# Refining a Nanobody Against a DUF3102 Domain-Containing Protein

The target is a DUF3102 domain-containing protein from Hyphomicrobiales, and the binder is a nanobody. Residues are numbered sequentially along each chain.

Target sequence: MQLAAESIIEVGRELIEQQASLGRGSFLAWIEAEFSMSQRTAYNFMAVHKKFGNKVATVASLPPTALYALAAPSTPDSIREELVAKMATSWQTASPRRPLSPLAAQSERYSE

Starting nanobody: QVQLVESGGGLVQAGGSLRLSCAASGSTFEPYTMGWYRQAPGKQREVVATSKSPSSTFYADSVKGRFTISRDNDKNTVDLQMNNLKPEDTADYYCRAYIFTSSGRLYSYWGQGTQVTVSS

Folding the sequences together gives this model.
């Protein structure tokens, strides 16, 4: 079973590859028809793959919204690294800790 | 778990036709999007055609009008009829079954592939 982060990274890789193969118009038609995916969601997935494609284990426990924020082109690399470390420590749901408001929304896969 | 087995590949002359078949076992593939992808040597794997349902299909521009995907949910098969084949269609062809959930989780299975070679 793939975790949500792994699926996003894998789909992101495929989106990048098929965008190169299909050209823009066919690519947008394909993502809408076959994935029921908005252009924004597709670009979020692609960005996550670009930033975390070789770091799957490191980000595997992060919820999708955190992945999108950390992968955004506007997020500097140093800030991304700092936030990944803090978020992985602060929102790990396998052992409940101090409350963290927004990251707990995706914890259902790791909650107890 | 879905297992996919492709068949029907081979050597064909340009202008010829070939029918690829993919059989699924282990469970019904009706809820999955079924697709055919191909990979030529030295190139990345590319989508050829997909079928989300019997009436919902996608074709890459390079094969539109020449290839037809059809699925039979009763037999758990998806076929690719390839007409007017060109040397550029030479590749390993892979069957894929996938379902993409609203939570961003992908469940995906690939066949082992069948080789199609189109000689001029």
């Amino acid at each position: 079973m793939q975790l949500a982060a792994e699926s996003i990274i894998e789909v992101g890789r495929e989106l990048i590859e098929q965008q190169a193969s299909l050209g823009r118009g066919s690519f947008l038609a394909w993502i809408e028809a076959e994935f029921s995916m908005s252009q924004r969601t597709a670009y979020n997935f692609m960005a996550v793959h670009k930033k975390f494609g070789n770091k799957v284990a490191t980000v595997a426990s992060l919820p999708p919204t955190a992945l999108y924020a950390l992968a955004a082109p506007s997020t500097p690399d140093s800030i991304r690294e700092e936030l990944v470390a803090k978020m992985a420590t602060s929102w790990q749901t396998a052992s409940p800790r101090r409350p963290l408001s927004p990251l707990a929304a995706q914890s259902e896969r790791y909650s107890e | 778990q879905v297992q996919l087995v492709e068949s029907g590949g081979g050597l064909v002359q340009a202008g010829g036709s070939l029918r690829l078949s993919c059989a699924a076992s282990g469970s019904t593939f009706e809820p999955y999007t079924m697709g055919w992808y191909r990979q030529a040597p030295g190139k990345q794997r590319e989508v050829v055609a997909t079928s989300k349902s019997p009436s919902s299909t996608f074709y890459a521009d390079s094969v539109k009008g020449r290839f037809t995907i059809s699925r039979d949910n009763d037999k758990n098969t998806v076929d690719l009829q390839m007409n007017n084949l060109k040397p550029e269609d030479t590749a390993d062809y892979y069957c894929r079954a996938y379902i993409f959930t609203s939570s961003g989780r992908l469940y995906s299975y690939w066949g082992q592939g069948t080789q199609v070679t189109v000689s001029s």

Every structure and every change in binding described here was computed by a model; none was measured in an experiment.

## CDR3 and CDR1

The first variant carried two CDR3 mutations, R96Q and Y98F. Together they were predicted to be damaging, so the starting design remained the reference. The model gave no dependable placement for either version, which leaves no contacts to compare. Chemically, R96Q removed a positive charge and Y98F removed a hydroxyl while keeping the ring, but the pair cannot show which change mattered.

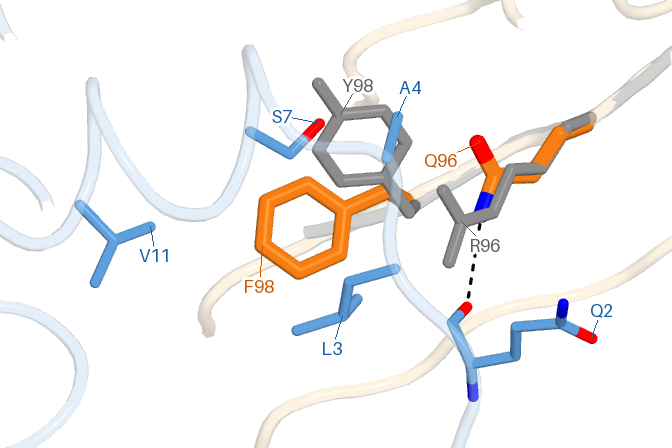
Close-up of R96Q and Y98F, with old side chains in gray, new ones in orange and target residues, including Leu3, Ala4 and Val11, in blue. Throughout, dashed lines are the polar contacts of just the one model drawn; the text counts only contacts that most of the models share.

The next variant changed CDR1 with T33D. Predicted binding was essentially unchanged, and the reference stayed as it was. Where Thr33 sat in the starting design could not be said with confidence. Asp33 was modelled close to the target's Glu34, another negative charge. That is an unpromising pairing, since like charges repel, yet no clear penalty appeared.

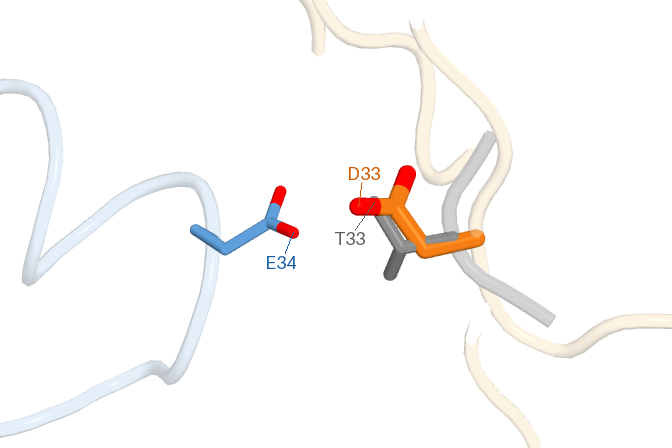
Close-up of T33D in CDR1, with the target's Glu34.

Y98R returned to CDR3. The modelled interaction got stronger, and this variant became the new reference. Tyr98 had no reliable contacts to compare, but Arg98 formed salt bridges with the target's Glu14 and Glu34 and lay against Glu34 and Phe35. A likely reason for the gain is that a positive side chain suits a spot flanked by two acids.

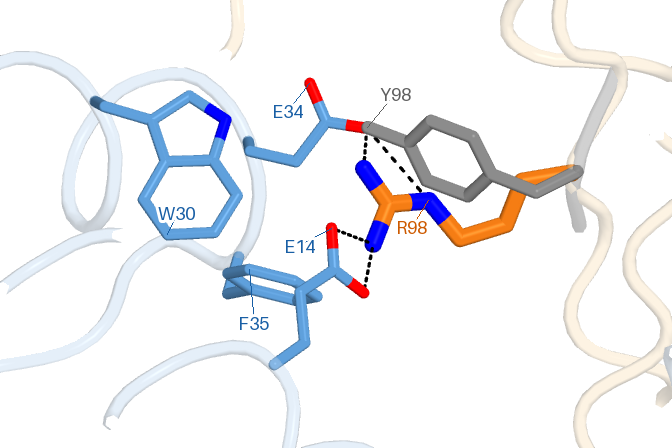
Close-up of Y98R in CDR3, with the target's Glu14, Glu34 and Phe35.

R105Y lay further along CDR3. It was predicted to be tolerated, with no real change in binding, and Arg105 was kept. The arginine had made only slight contact with the target's Ala4, Glu6 and Ser7, whereas Tyr105 packed against Ala4. Perhaps so little depended on the original side chain that replacing it hardly mattered.

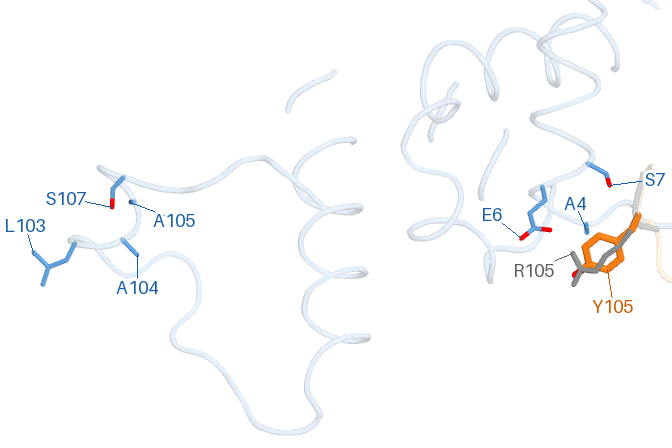
Close-up of R105Y in CDR3, with the target's Ala4, Glu6 and Ser7.

## CDR2 and the Facing Part of CDR3

Two neighboring CDR2 mutations came next, S56P and T57I. The pair was predicted to be advantageous and was carried forward into the reference. Neither original residue had a lasting contact with the target. Pro56 only grazed Ala33, and Ile57 still touched nothing consistently. The visible difference was nearby, where the binder's Phe58 now packed against the target's Leu22 and Ser26. The contacts do not show how the mutations brought this about, or which of them helped.

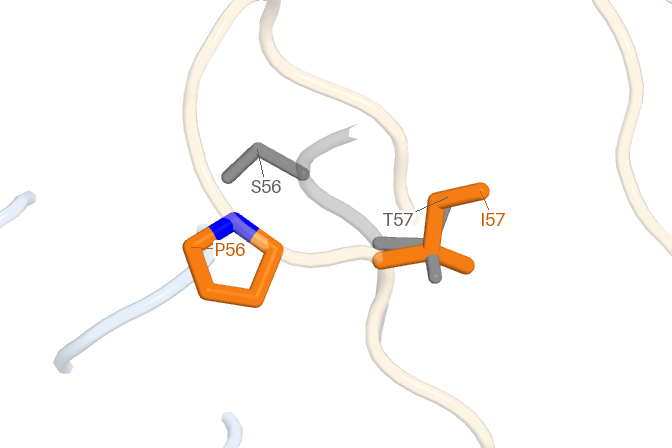
Close-up of S56P and T57I in CDR2, where no target residue is close enough to be drawn.

The following variant combined R96Y and F100I in CDR3. Its predicted affinity was about the same, so the reference did not change. Arg96 had formed a salt bridge with the target's Glu14; Tyr96 instead hydrogen-bonded to Glu34 and packed against it. Ile100 kept Phe100's contacts with Met1 and Leu3 but lost those with Val11 and Phe35. Elsewhere, the binder's Tyr37 gained a hydrogen bond to Glu14, and Thr50 gained both a hydrogen bond to Glu34 and packing against it, while Arg98 no longer packed on Glu34. These gains and losses may have roughly offset one another.

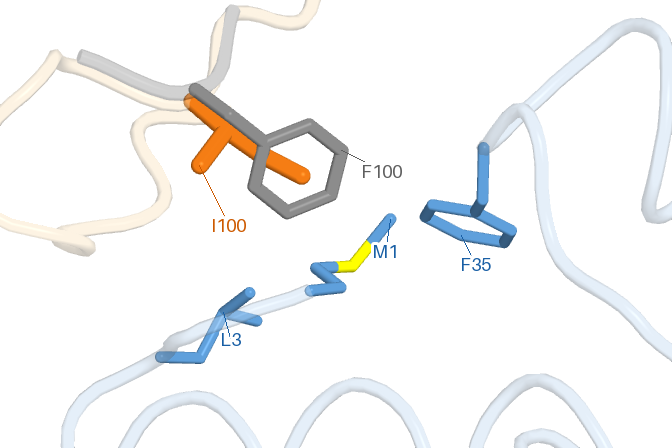
Close-up of F100I, from the variant that also carried R96Y, with the target's Met1, Leu3 and Phe35.

F58G stripped a CDR2 position of its side chain. The variant was expected to be a far weaker binder, and Phe58 was retained. In the reference, that phenylalanine packed against the target's Leu22, Ser26, Ala29 and Trp30. With Gly58, the model could no longer place the binder confidently. The probable cause is the loss of a large aromatic surface that glycine cannot replace.

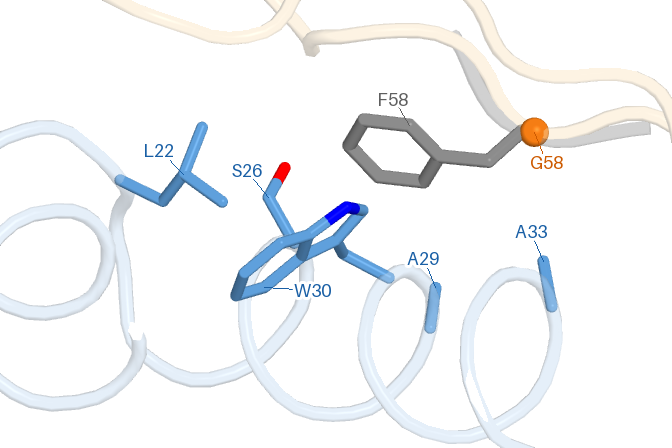
Close-up of F58G in CDR2, with the target's Leu22, Ser26, Ala29 and Trp30.

R96Q was then tested alone in CDR3. It was expected to reduce affinity, and the reference kept Arg96. The salt bridge to the target's Glu14 disappeared, and Gln96 formed a hydrogen bond to Glu34 instead. The binder's Phe100 also lost its packing on Val11. Glutamine is polar but uncharged, so it probably could not make up for the lost charge pairing.

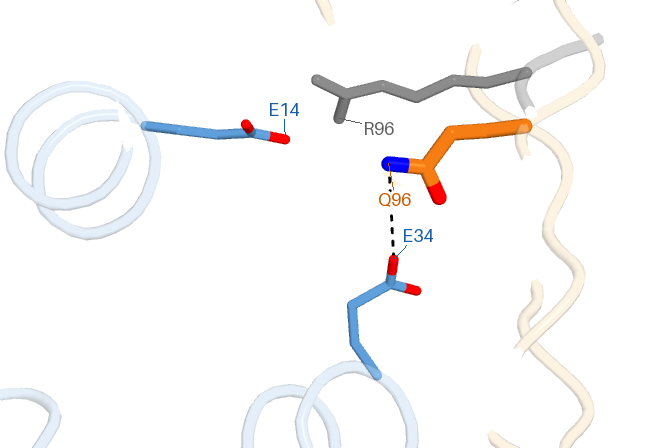
Close-up of R96Q in CDR3, with the target's Glu14 and Glu34.

R105Q exchanged a charged CDR3 side chain for a neutral polar one. Predicted binding did not noticeably change, and Arg105 stayed. The arginine made slight contact with the target's Ser7, and Gln105 made similarly light contact with Ala4, Glu6 and Ser7. The charge at this position appears to have contributed little.

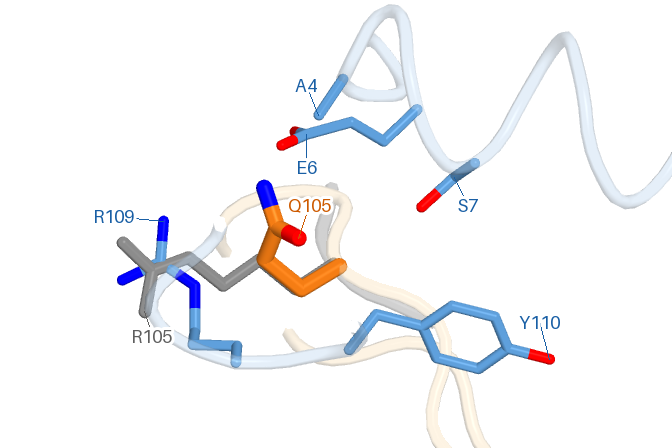
Close-up of R105Q in CDR3, with the target's Ala4, Glu6 and Ser7.

T50Q placed a longer polar side chain at the start of CDR2. The modelled interaction became much weaker, and the mutation was not kept. Thr50 had only brushed the target's Trp30, Ala33 and Glu34. Gln50 hydrogen-bonded to Trp30 and Glu34 and packed against Glu34, yet the binder's Phe58 lost its packing on Leu22 and Ser26. The larger side chain may have disturbed that hydrophobic contact, at a cost greater than its new polar contacts repaid.

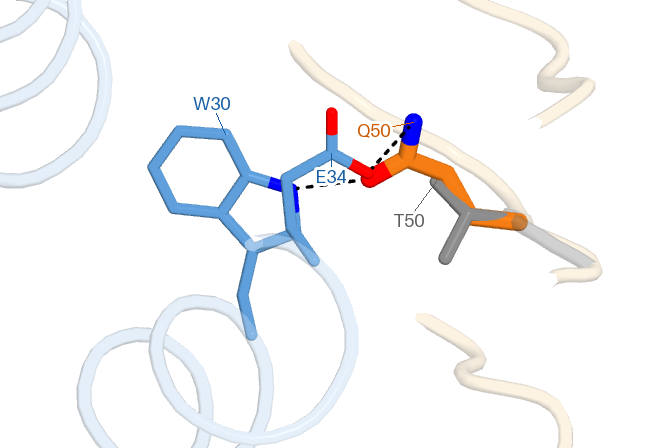
Close-up of T50Q in CDR2, with the target's Trp30 and Glu34.

## CDR1 and the Edge of CDR2

T33S trimmed a methyl group from CDR1. The variant was expected to be a stronger binder and became the new reference. Thr33 had made only marginal contact with the target's Glu34, while Ser33 hydrogen-bonded to it. In CDR2, Lys52 gained a hydrogen bond to the backbone of Glu34, and Ser55 gained one to the backbone of Ala33. The smaller side chain may have allowed a closer fit while keeping its hydroxyl.

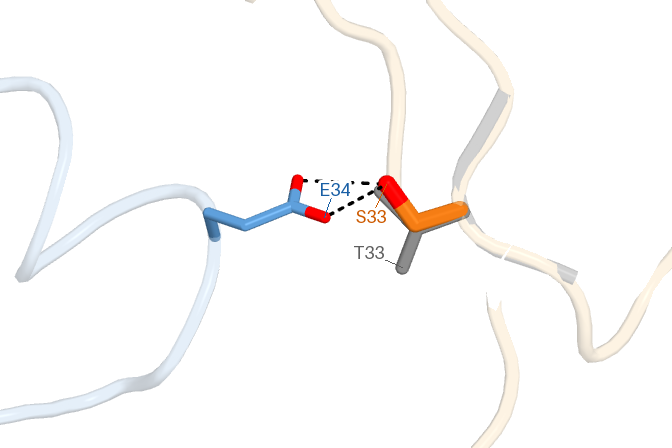
Close-up of T33S in CDR1, with the target's Glu34.

E30S in CDR1 was paired with P56S in CDR2. Binding was predicted to stay level, and neither mutation was adopted. Position 30 had no stable target contact before or after. Pro56 had skimmed Ala33, and Ser56 hydrogen-bonded to that residue's backbone, but the neighboring Ser55 lost its own hydrogen bond there and its packing on Ala33. One contact seems to have replaced another. Leu106 in CDR3 also gained packing on the target's Glu10.

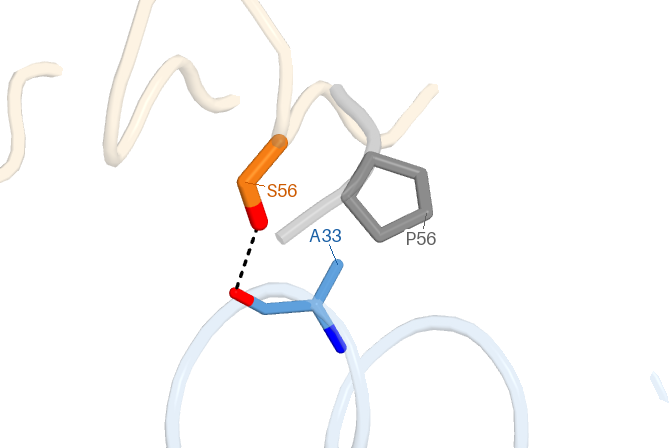
Close-up of P56S, from the variant that also carried E30S, with the target's Ala33.

F100L substituted one hydrophobic CDR3 residue for another. The model expected it to be tolerated, with no meaningful gain, and Phe100 remained. The phenylalanine packed against the target's Met1, Leu3 and Phe35; Leu100 held on only to Leu3. Its hydrophobic character may have been enough to compensate for the smaller contact.

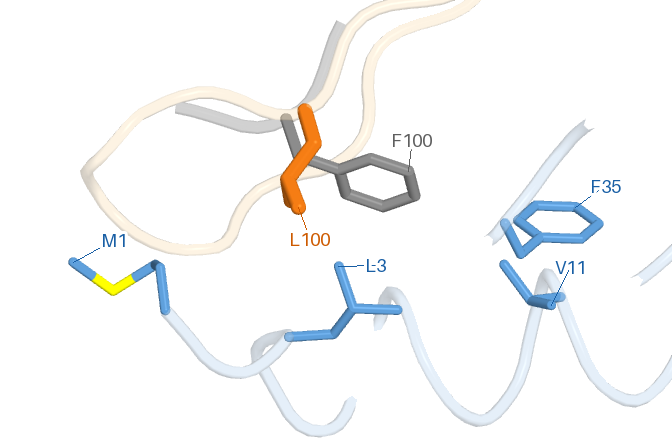
Close-up of F100L in CDR3, with the target's Met1, Leu3 and Phe35.

R105Y was tried again, now on the improved reference. Predicted affinity again held steady, and Arg105 was kept. As before, light contact with the target's Ala4, Glu6 and Ser7 gave way to packing on Ala4. The repeat suggests that this position tolerates either side chain.

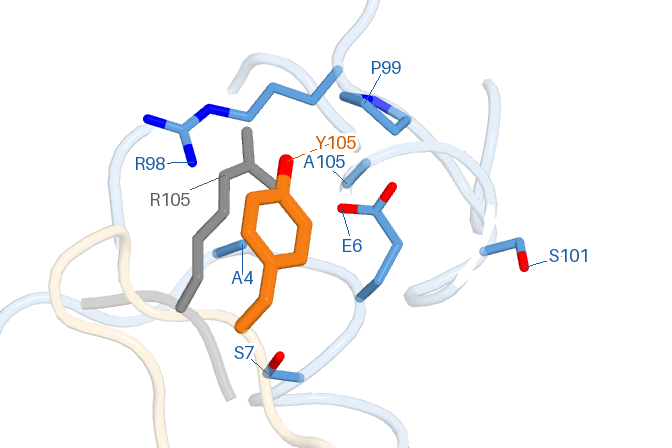
Close-up of R105Y on the later reference, with the target's Ala4, Glu6 and Ser7.

P56K introduced a positive charge at the edge of CDR2. Predicted binding was unchanged, so Pro56 stayed in the reference. The proline's faint contact with Ala33 was replaced by a salt bridge between Lys56 and the target's Glu32. Leu106 also gained packing on Glu10, but Ser55 lost its hydrogen bond to the backbone of Ala33 and its packing there. The new charge pairing may simply have been offset by those losses.

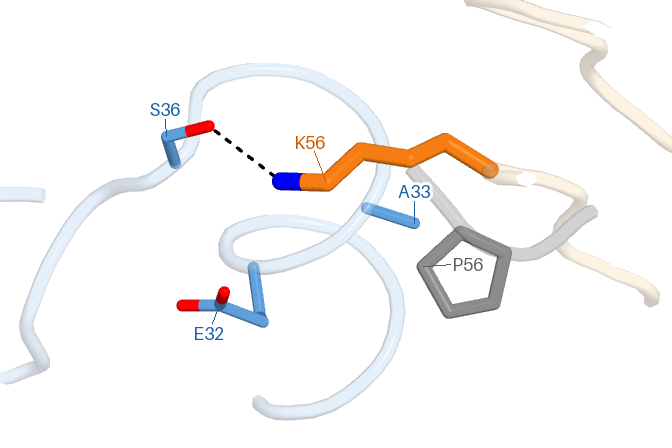
Close-up of P56K in CDR2, with the target's Glu32 and Ala33.

## CDR3 from Position 98 to Position 107

R98Y and L106M were introduced together. The combination was predicted to be severely damaging, and the reference was left alone. Arg98 had formed salt bridges with the target's Glu14 and Glu34 and packed on Glu34 and Phe35; Tyr98 kept only the packing on Phe35. Met106 preserved the backbone hydrogen bond to Ser7 and added packing on Glu10 and Val11. Tyr37 gained a hydrogen bond to Glu14, but Lys52 lost its hydrogen bond to the backbone of Glu34, Ser55 its packing on Ala33, and Phe100 its packing on Phe35. Loss of the positive charge is a plausible cause, though the pair does not isolate it.

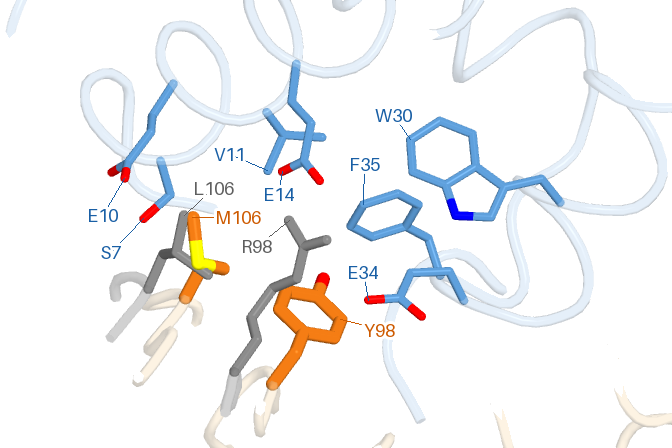
Close-up of R98Y and L106M in CDR3, with the target's Glu14, Glu34 and Phe35.

L106F tested a bulkier hydrophobic residue by itself. Its predicted effect was neutral, and Leu106 was retained. The backbone hydrogen bond to the target's Ser7 survived, and Phe106 added packing on Leu3, Val11 and Phe35. In exchange, Lys52 lost its hydrogen bond to the backbone of Glu34, and Phe100 lost its packing on Phe35. The added aromatic surface may only have balanced what was lost.

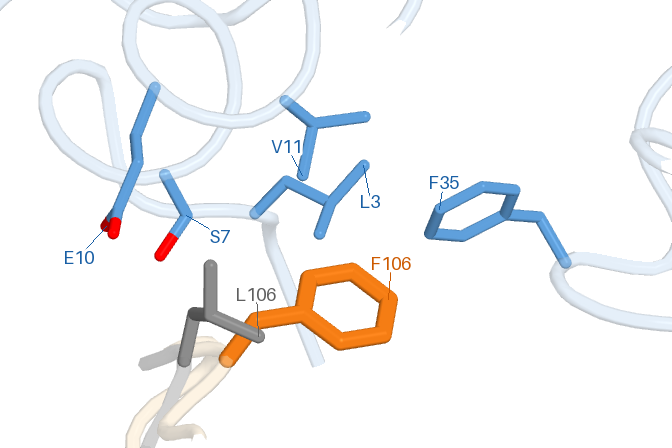
Close-up of L106F in CDR3, with the target's Leu3, Ser7, Val11 and Phe35.

Y107F removed a hydroxyl near the end of CDR3. Predicted binding was again unchanged, and Tyr107 was kept. Neither side chain had a lasting contact with the target, which fits the neutral result.

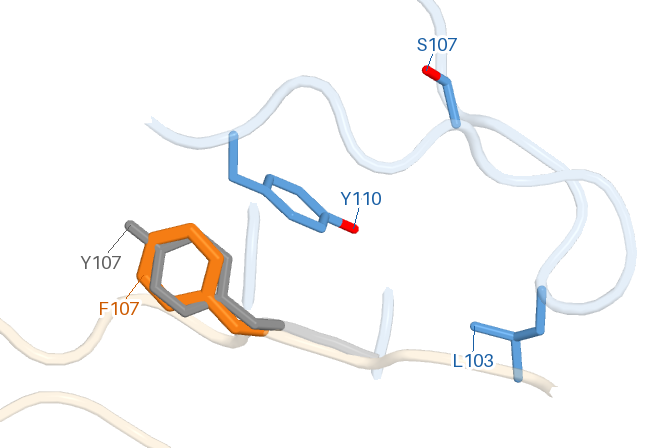
Close-up of Y107F in CDR3, with the target's Leu103, Ser107 and Tyr110.

The best design was therefore the T33S variant, which also carried Y98R, S56P and T57I. It was predicted to bind far better than the starting nanobody, in a pose modelled with moderate confidence.

Final nanobody: QVQLVESGGGLVQAGGSLRLSCAASGSTFEPYSMGWYRQAPGKQREVVATSKSPSPIFYADSVKGRFTISRDNDKNTVDLQMNNLKPEDTADYYCRARIFTSSGRLYSYWGQGTQVTVSS

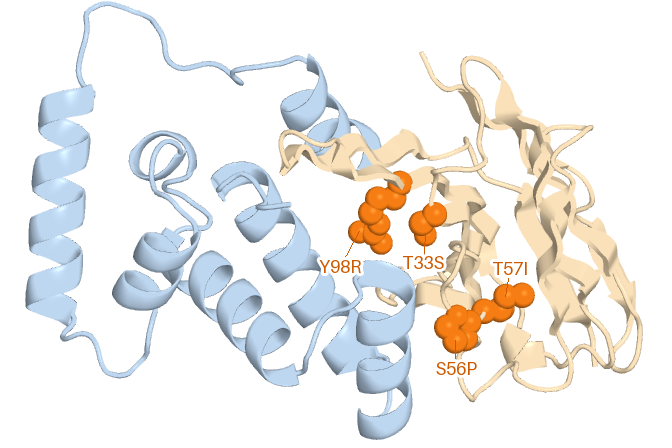
The whole final complex, with the target in pale blue, the binder in pale orange and the side chains that differ from the start as orange spheres.

## What This Target Wants from a Binder

The predictions favor positive charge facing the target's Glu14 and Glu34. Arginine at position 98 is the clearest example, and Arg96 adds a salt bridge to Glu14. Glutamine is a poor substitute at 96; tyrosine was tolerated there, but only alongside F100I.

They also favor a large aromatic residue at position 58, set against Leu22, Ser26, Ala29 and Trp30. Glycine there is best avoided, as is glutamine at position 50, where new polar contacts did not prevent a large predicted loss. Position 100 suits a hydrophobic residue, and leucine served about as well as phenylalanine.

At position 33, a small hydroxyl-bearing serine is preferred beside Glu34. Aspartate brought no benefit there in the starting design. S56P and T57I helped as a pair, so their separate value remains unknown. Positions 105, 106 and 107 tolerated the single mutations tried, making them weaker candidates for large gains. The broader lesson is to judge a new contact by what it displaces: several variants gained one and were still predicted to bind no better.